The site on this dihydroneopterin aldolase poses a mixed chemical problem: acidic side chains and loop backbone need polar partners, while the aromatic and aliphatic groups between them need cover from water. The binder is a nanobody, with residues numbered sequentially along each chain rather than by an antibody scheme. Every structure and outcome here is a computer prediction, with no laboratory measurement behind it.

Target: MSDELTIAGIEAFGHHGVFDFERREGQVFIIDLTLGLDTAPAAASDDLRDTVDYGSLVAKVKTAVETDPVDLIERLADRLANVALGDDRVEWARVTVHKPDAPIDATFRDVALTITRNKRTDS

Starting nanobody: QVQLVESGGGLVQAGGSLRLSCAASGFTFTNNPKHWYRQAPGKEREWVAAIGREERYTHYADSVKGRFTISRDNAKNTVYLQMNSLKPEDTAVYYCNVRIFLSLGSVESYWGQGTQVTVSS

Predicted starting complex, target first:
Amino acid sequence: MSDELTIAGIEAFGHHGVFDFERREGQVFIIDLTLGLDTAPAAASDDLRDTVDYGSLVAKVKTAVETDPVDLIERLADRLANVALGDDRVEWARVTVHKPDAPIDATFRDVALTITRNKRTDS
Amino acid sequence: QVQLVESGGGLVQAGGSLRLSCAASGFTFTNNPKHWYRQAPGKEREWVAAIGREERYTHYADSVKGRFTISRDNAKNTVYLQMNSLKPEDTAVYYCNVRIFLSLGSVESYWGQGTQVTVSS
């Protein structure tokens, strides 16, 4: 599949991290999603039921960042990829998790992890 | 040496406004998030608001959302808390806080002496 849907810059405050203050106070996470899908059915039908409901997906991503804290952004990214792959039309998902307020003693712009996950087939 | 000095507290009627300031020195101001906490008499200190390394990243405790705004002026090394629509429940000593992250994952937490806010009604 060559078609891609990108949703960039989803901002959510989450409590992920290993430090007690991260769990108590939270910090911003910024999520970029790129979804691999086939857009031909939706283009032919002009019917919302034939495409990914990206409004609902953004809401699910925000909730997944806002709840159930984890220690590592690797685990958060994997959770978010699974959220994106929950829609049957999505063949693969690329997720970037940005943690710009990561607790590092340096001047830096960002910390970001990008992962790609393919839909498993059960056939 | 790290110093944080809060100011701007006082007595105000319910529904009123105050702006708190926290002047900071002794560290690179832009390298870390800044926080406001408060402590009411007989209660534990509670987190109120945060501003990230980028000042647009702000977030708030539910009890103050929509009423309080955290901001900063990097040129003056100062953090602000604009408090509007004040309620008697907001009566507390307000503290600013910064964490300085040292190598190897250690962290030091620094607090000011606090500024008293009293909301009468």

What does R99H+S103G do to the starting design? In CDR3, R99 rests on target F21 and pairs with E25, but lies near the positive target R24; S103 has no steady contact. The modelled interaction gets stronger. H99 packs against target F21 and E25 and hydrogen-bonds to E25, probably keeping a polar link while easing charge repulsion, though S103G may contribute. Both substitutions carry forward.

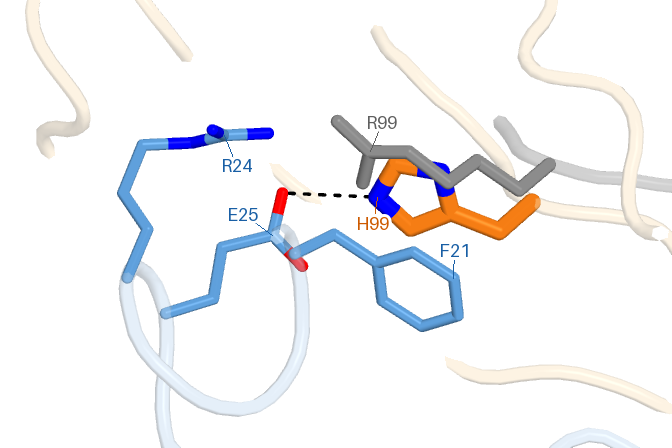
R99H beside target F21, R24 and E25, with the old side chain gray, the new one orange and target residues blue. Each close-up shows one of several predicted models, with close polar atoms joined by dashes; the discussion ignores those that don't recur across predictions.

How does G52I+R53N compare with the best design so far? In CDR2, G52 grazes target D101, while R53 forms a salt bridge with D101, lies against F108 and hydrogen-bonds to the P100 and F108 backbone. The change is expected to reduce affinity sharply. No reliable pose emerges; asparagine plausibly lacks the reach and charge for that network.

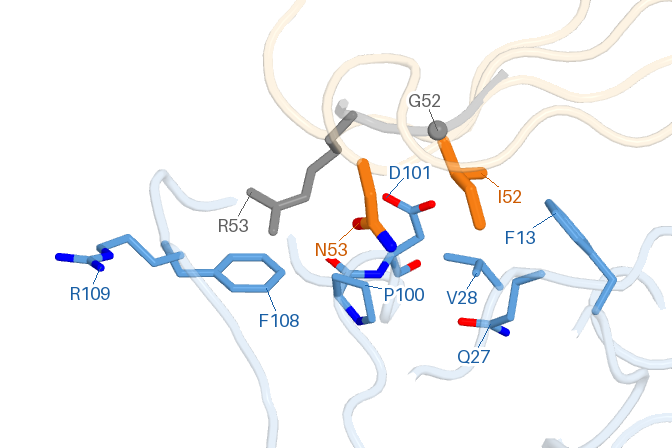
G52I+R53N laid onto the earlier pose, near target P100, D101 and F108.

What about G52A+R53Q, at the same two positions beside target D101? The modelled interaction again gets much weaker. Q53 retains hydrogen bonds to target D101 and the F108 backbone, but the salt bridge, P100 bond and F108 packing disappear. A52 still only grazes D101, so losing arginine is the likelier cause.

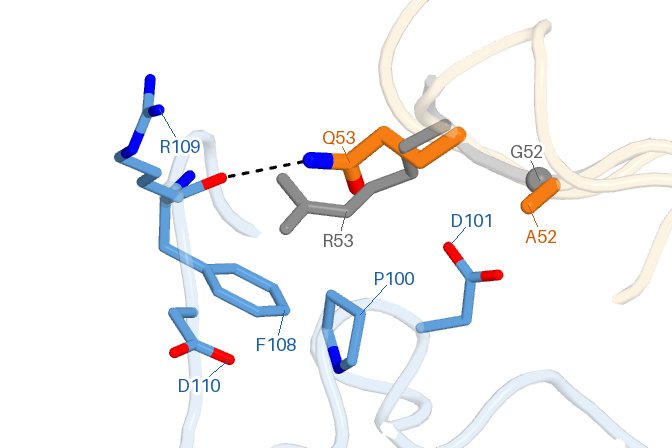
G52A+R53Q with target P100, D101 and F108.

What follows from R53F+H99M? R53 engages the target loop around D101, and H99 contacts target F21 and E25. Predicted affinity falls steeply, with no dependable pose. Neither new side chain can donate a hydrogen bond, which may leave both acids poorly partnered.

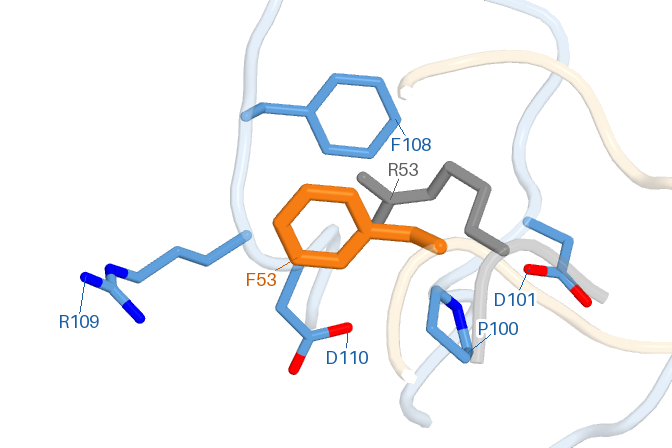
R53F near target P100, D101 and F108.

How does N31I+H59Y fare? N31 in CDR1 hydrogen-bonds to target T107, and H59 in CDR2 sits against target F13. This pair is expected to reduce affinity. I31 trades its hydrogen bond for contact with target A106, while Y59 touches F13 and V28. The added nonpolar contact apparently does not repay the lost bond or the extra bulk.

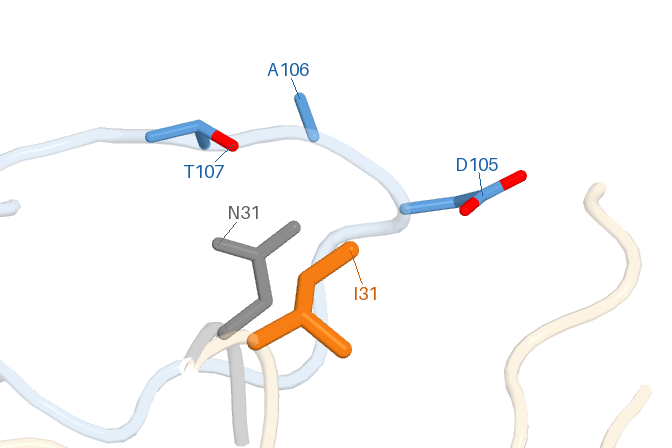
N31I beside target D105, A106 and T107.

And R56K+H59Y? R56 in CDR2 makes a salt bridge with target E11, and H59 meets target F13. The modelled interaction becomes far weaker. Y59 again reaches target V28, but K56 hardly meets E11, and framework W47 loses contact with target E25. The larger drop than in the previous design suggests that lysine's shorter reach matters.

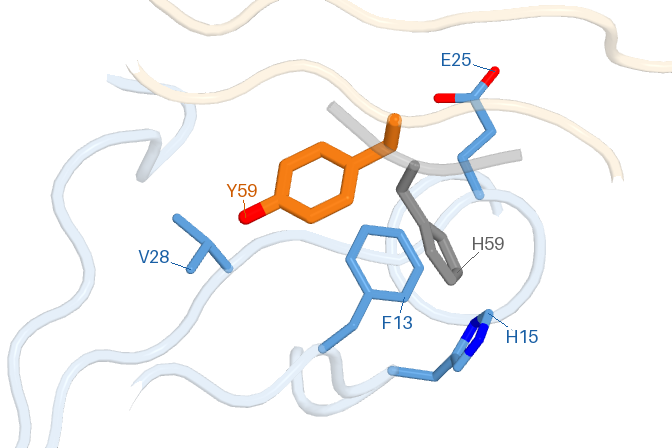
H59Y among target F13, H15, E25 and V28.

What happens with Y57K+F101V? Y57 in CDR2 covers target E11, V28 and I30; F101 in CDR3 lies along target P103, I104 and D105. A large reduction in affinity is expected. K57 pairs with target E11 as R56 loses that bridge, V101 touches target F19 and P103, and R53 switches backbone partners. The new salt bridge seems merely to replace the old, while hydrophobic cover is lost.

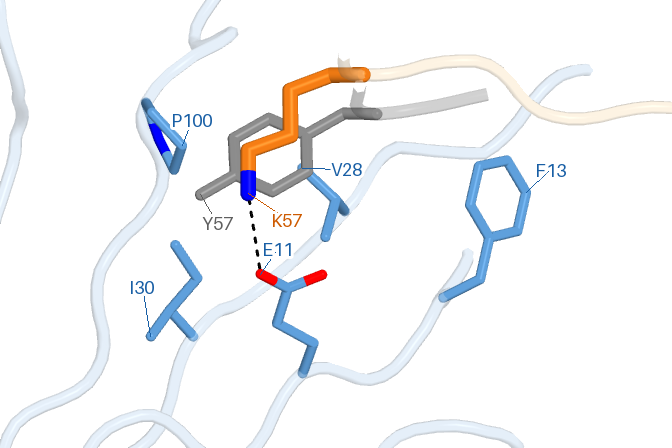
Y57K with target E11, V28 and I30.

Where does N31D+Y57L lead? N31 bonds to target T107, and Y57 spans target E11, V28 and I30. The modelled interaction weakens greatly. D31 keeps the T107 bond, while L57 contacts target V28 and P100 but leaves E11 and I30. Leucine may be a poor stand-in for a broad ring, and aspartate may be unwelcome near target D105.

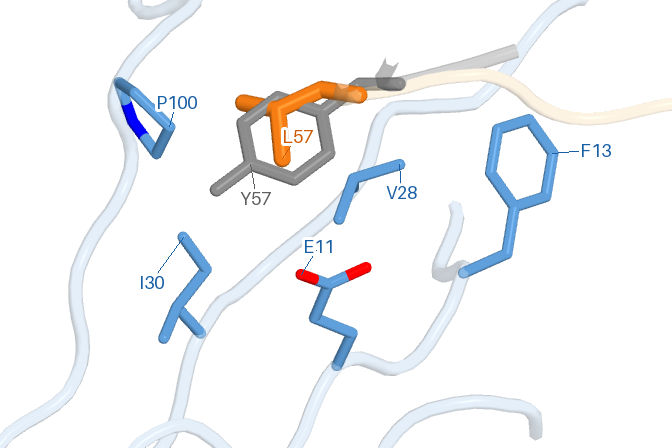
Y57L with target E11, V28, I30 and P100.

What is the effect of R56K+Y57I? These neighbors supply the bridge to target E11 and the cover over V28 and I30. Expected affinity drops sharply, and the binder cannot be placed with confidence. Shortening both side chains probably loosens their hold on the target's strands.

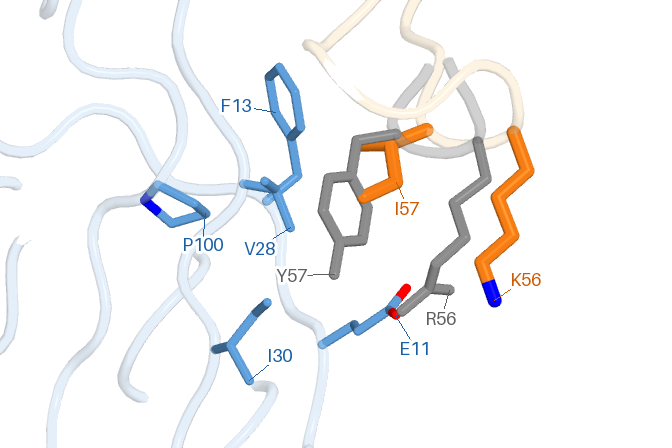
R56K+Y57I near target E11, V28 and I30.

How about Y57S+F101R? The two rings lie on separate patches, Y57 at target V28 and I30, and F101 at target P103 to D105. The modelled interaction gets much weaker, with no trustworthy pose. Serine is presumably too small to cover its patch; arginine's share is unclear.

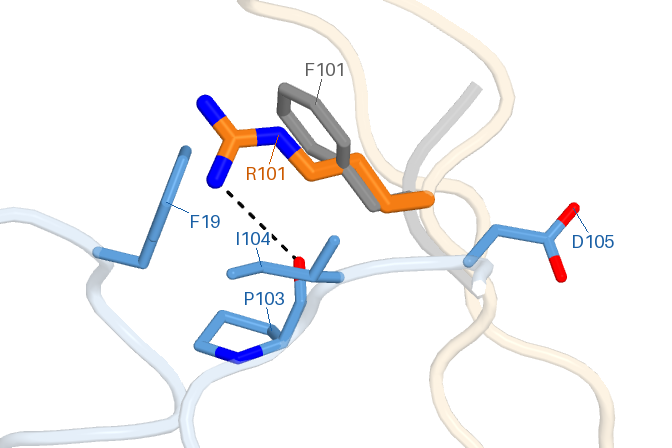
F101R near target F19, P103, I104 and D105.

What comes of P33S+H35N+R53V+H99Y? P33 in CDR1 and R53 contact target D101, while H35 in CDR1 and H99 hydrogen-bond to target E25. The combination is expected to reduce affinity greatly. No firm pose is found, perhaps because the partners of both acids change at once.

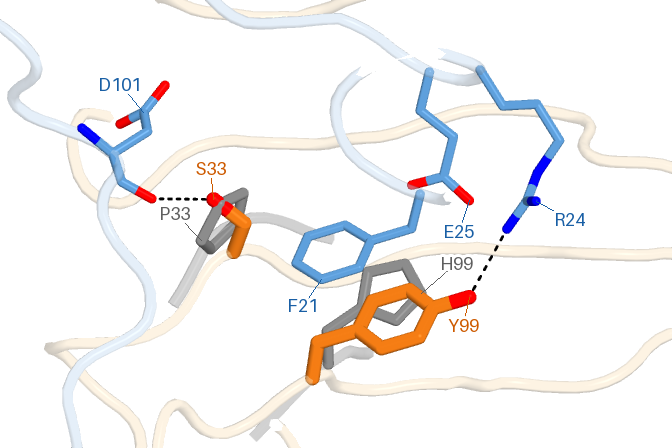
P33S and H99Y with target F21, R24, E25 and D101.

What does F101P+V107Y do in CDR3? F101 lies along target P103 to D105, and V107 touches target F19 and F21. The pair is expected to enhance affinity. P101 stays against target P103 and I104, while Y107 keeps both aromatic contacts and adds a hydrogen bond to target D20. Tyrosine's ring and hydroxyl seem suited to this mixed surface, and proline may stiffen the binder's loop. Both join the best design so far.

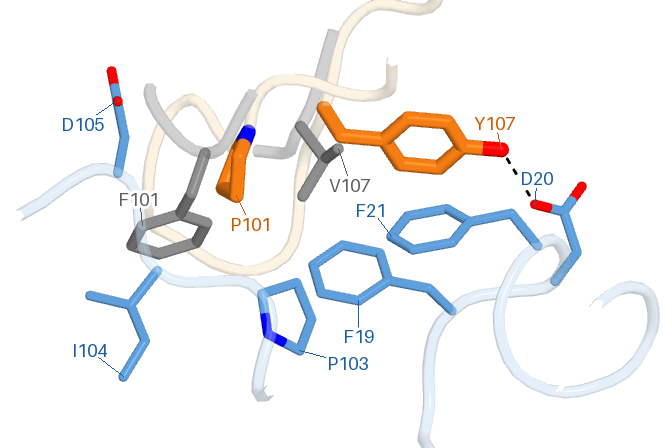
F101P+V107Y beside target F19, D20, F21, P103 and I104.

How does N31Q+R53N+H99V+Y107D compare? N31 now contacts target D105 to T107, R53 the D101 loop, H99 target F21 and E25, and Y107 target F19 to F21. The modelled interaction is far weaker, and its geometry is uncertain. Several polar links are probably disrupted together, and D107 could repel target D20.

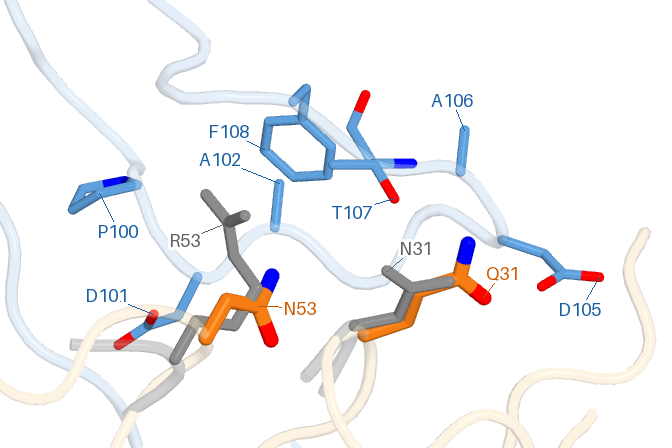
N31Q and R53N near target D101, D105, T107 and F108.

What about P33I+H59D+P101T+G105N? P33 touches target D101, H59 target F13, and P101 target P103 and I104; G105 in CDR3 skims target F19. Affinity is expected to decline. I33 and D59 keep their partners, T101 exchanges target I104 for F19, and N105 only brushes target V18 and F19. The contacts offer no clear explanation.

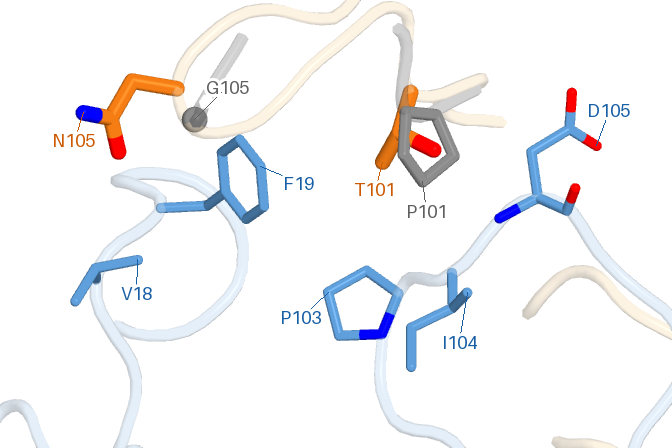
P101T and G105N with target V18, F19, P103 and I104.

What results from N32H+K34L+E55P+S106G? N32 and K34 in CDR1 and E55 in CDR2 have no steady target contact, and S106 in CDR3 just skims target F19. The modelled interaction gets stronger. H32 now rests against target D105 and hydrogen-bonds to it, while the other three add no contacts. That bond is a plausible cause, although effects on loop shape or charge cannot be separated from it. All four are kept.

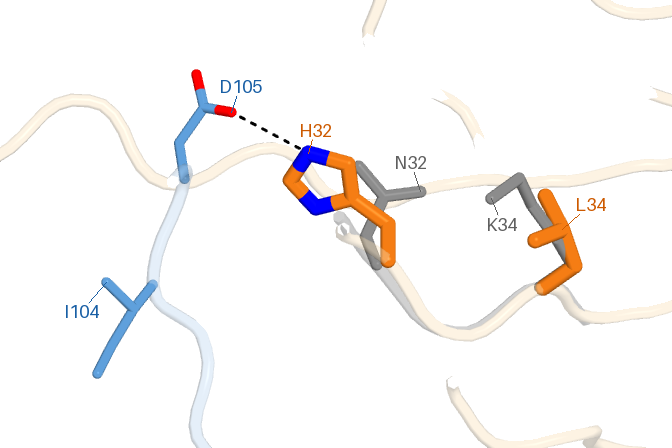
N32H and K34L, shown with target I104 and D105.

How does R53P+Y57S+I100P+G106T fare? R53 holds the target's D101 loop, and Y57 covers target V28 and I30; in CDR3, I100 meets target D105 and G106 skims F19. A steep reduction in affinity is predicted, without a credible pose. Two major contacts are likely lost, and the prolines may distort the binder's loops.

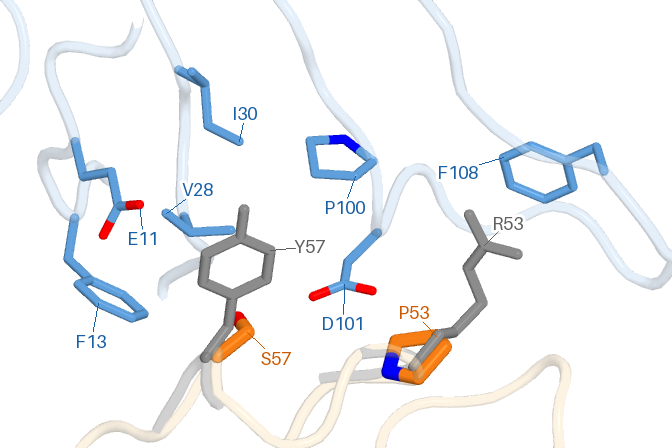
R53P and Y57S laid onto the earlier pose, near target V28, I30, D101 and F108.

What happens with P101F+Y107P? P101 lies against target P103 to D105, and Y107 contacts target F19 and F21 and bonds to D20. The modelled interaction weakens. F101 makes only glancing contact with target P103 and D105, and P107 keeps the aromatic contacts without the D20 bond. Either loss could be responsible, despite new contact between framework Y37 and target R24.

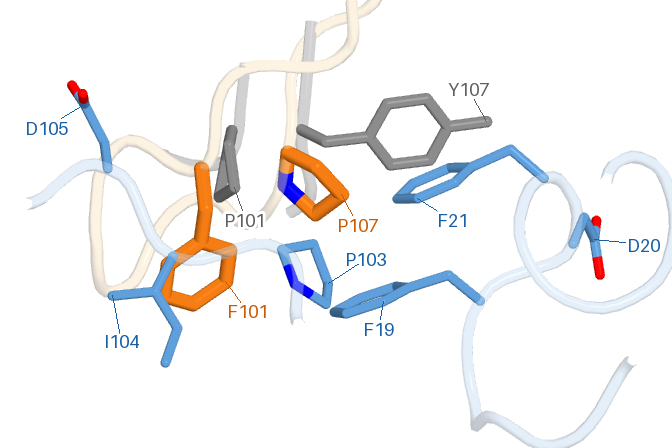
P101F+Y107P beside target F19, D20, F21, P103 and D105.

What does P33E+R53F do? Both old residues contact target D101, and R53 also bonds to the target backbone at P100, F108 and R109. The pair is expected to reduce affinity greatly. F53 packs against target D101 and F108 and keeps its own backbone bond to D101, but loses the salt bridge and the bonds to the target backbone. E33 puts negative charge beside D101, probably compounding the loss.

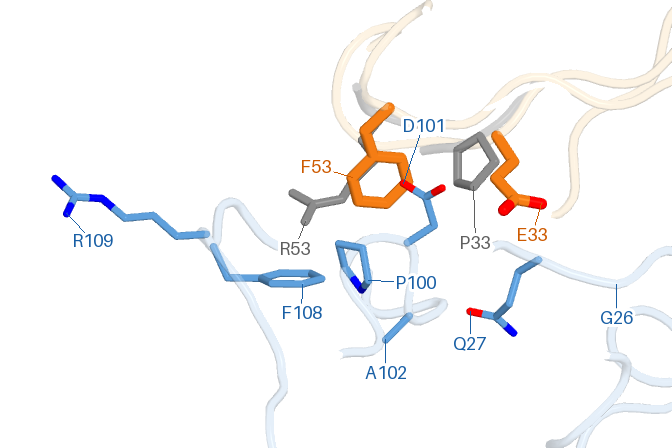
P33E+R53F near target P100, D101, F108 and R109.

The best design overall carries N32H+K34L+E55P+R99H+F101P+S103G+S106G+V107Y. Its predicted interface is confident, and its modelled interaction is much stronger than the starting design's.

Final nanobody: QVQLVESGGGLVQAGGSLRLSCAASGFTFTNHPLHWYRQAPGKEREWVAAIGREPRYTHYADSVKGRFTISRDNAKNTVYLQMNSLKPEDTAVYYCNVHIPLGLGGYESYWGQGTQVTVSS

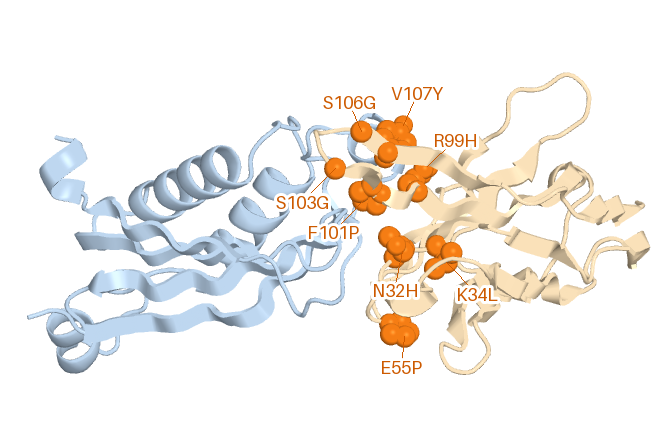
The final complex, with the target pale blue, the binder pale orange and side chains that differ from the start as orange spheres.

For this target, the predictions favor a binder that gives acids hydrogen-bond donors while covering nearby hydrophobic groups. In CDR2, that means a long, positive R53 for target D101 and the surrounding backbone, R56 for target E11, a broad Y57 ring over target V28 and I30, and H59 against target F13. Every design replacing R53, R56 or Y57 has a much weaker modelled interaction, though none changes one residue alone.

Around target E25, the predictions favor the donors H35, Y37 and H99, with W47 packed alongside. Target D105 and T107 suit the polar H32 and N31, target P103 and I104 a compact P101, and target F19 to F21 the ring and hydroxyl of Y107. They argue against negative charge near target D101 or D20, positive charge beside target R24, smaller residues at binder position 57, and trading hydrogen bonds for nonpolar contact alone.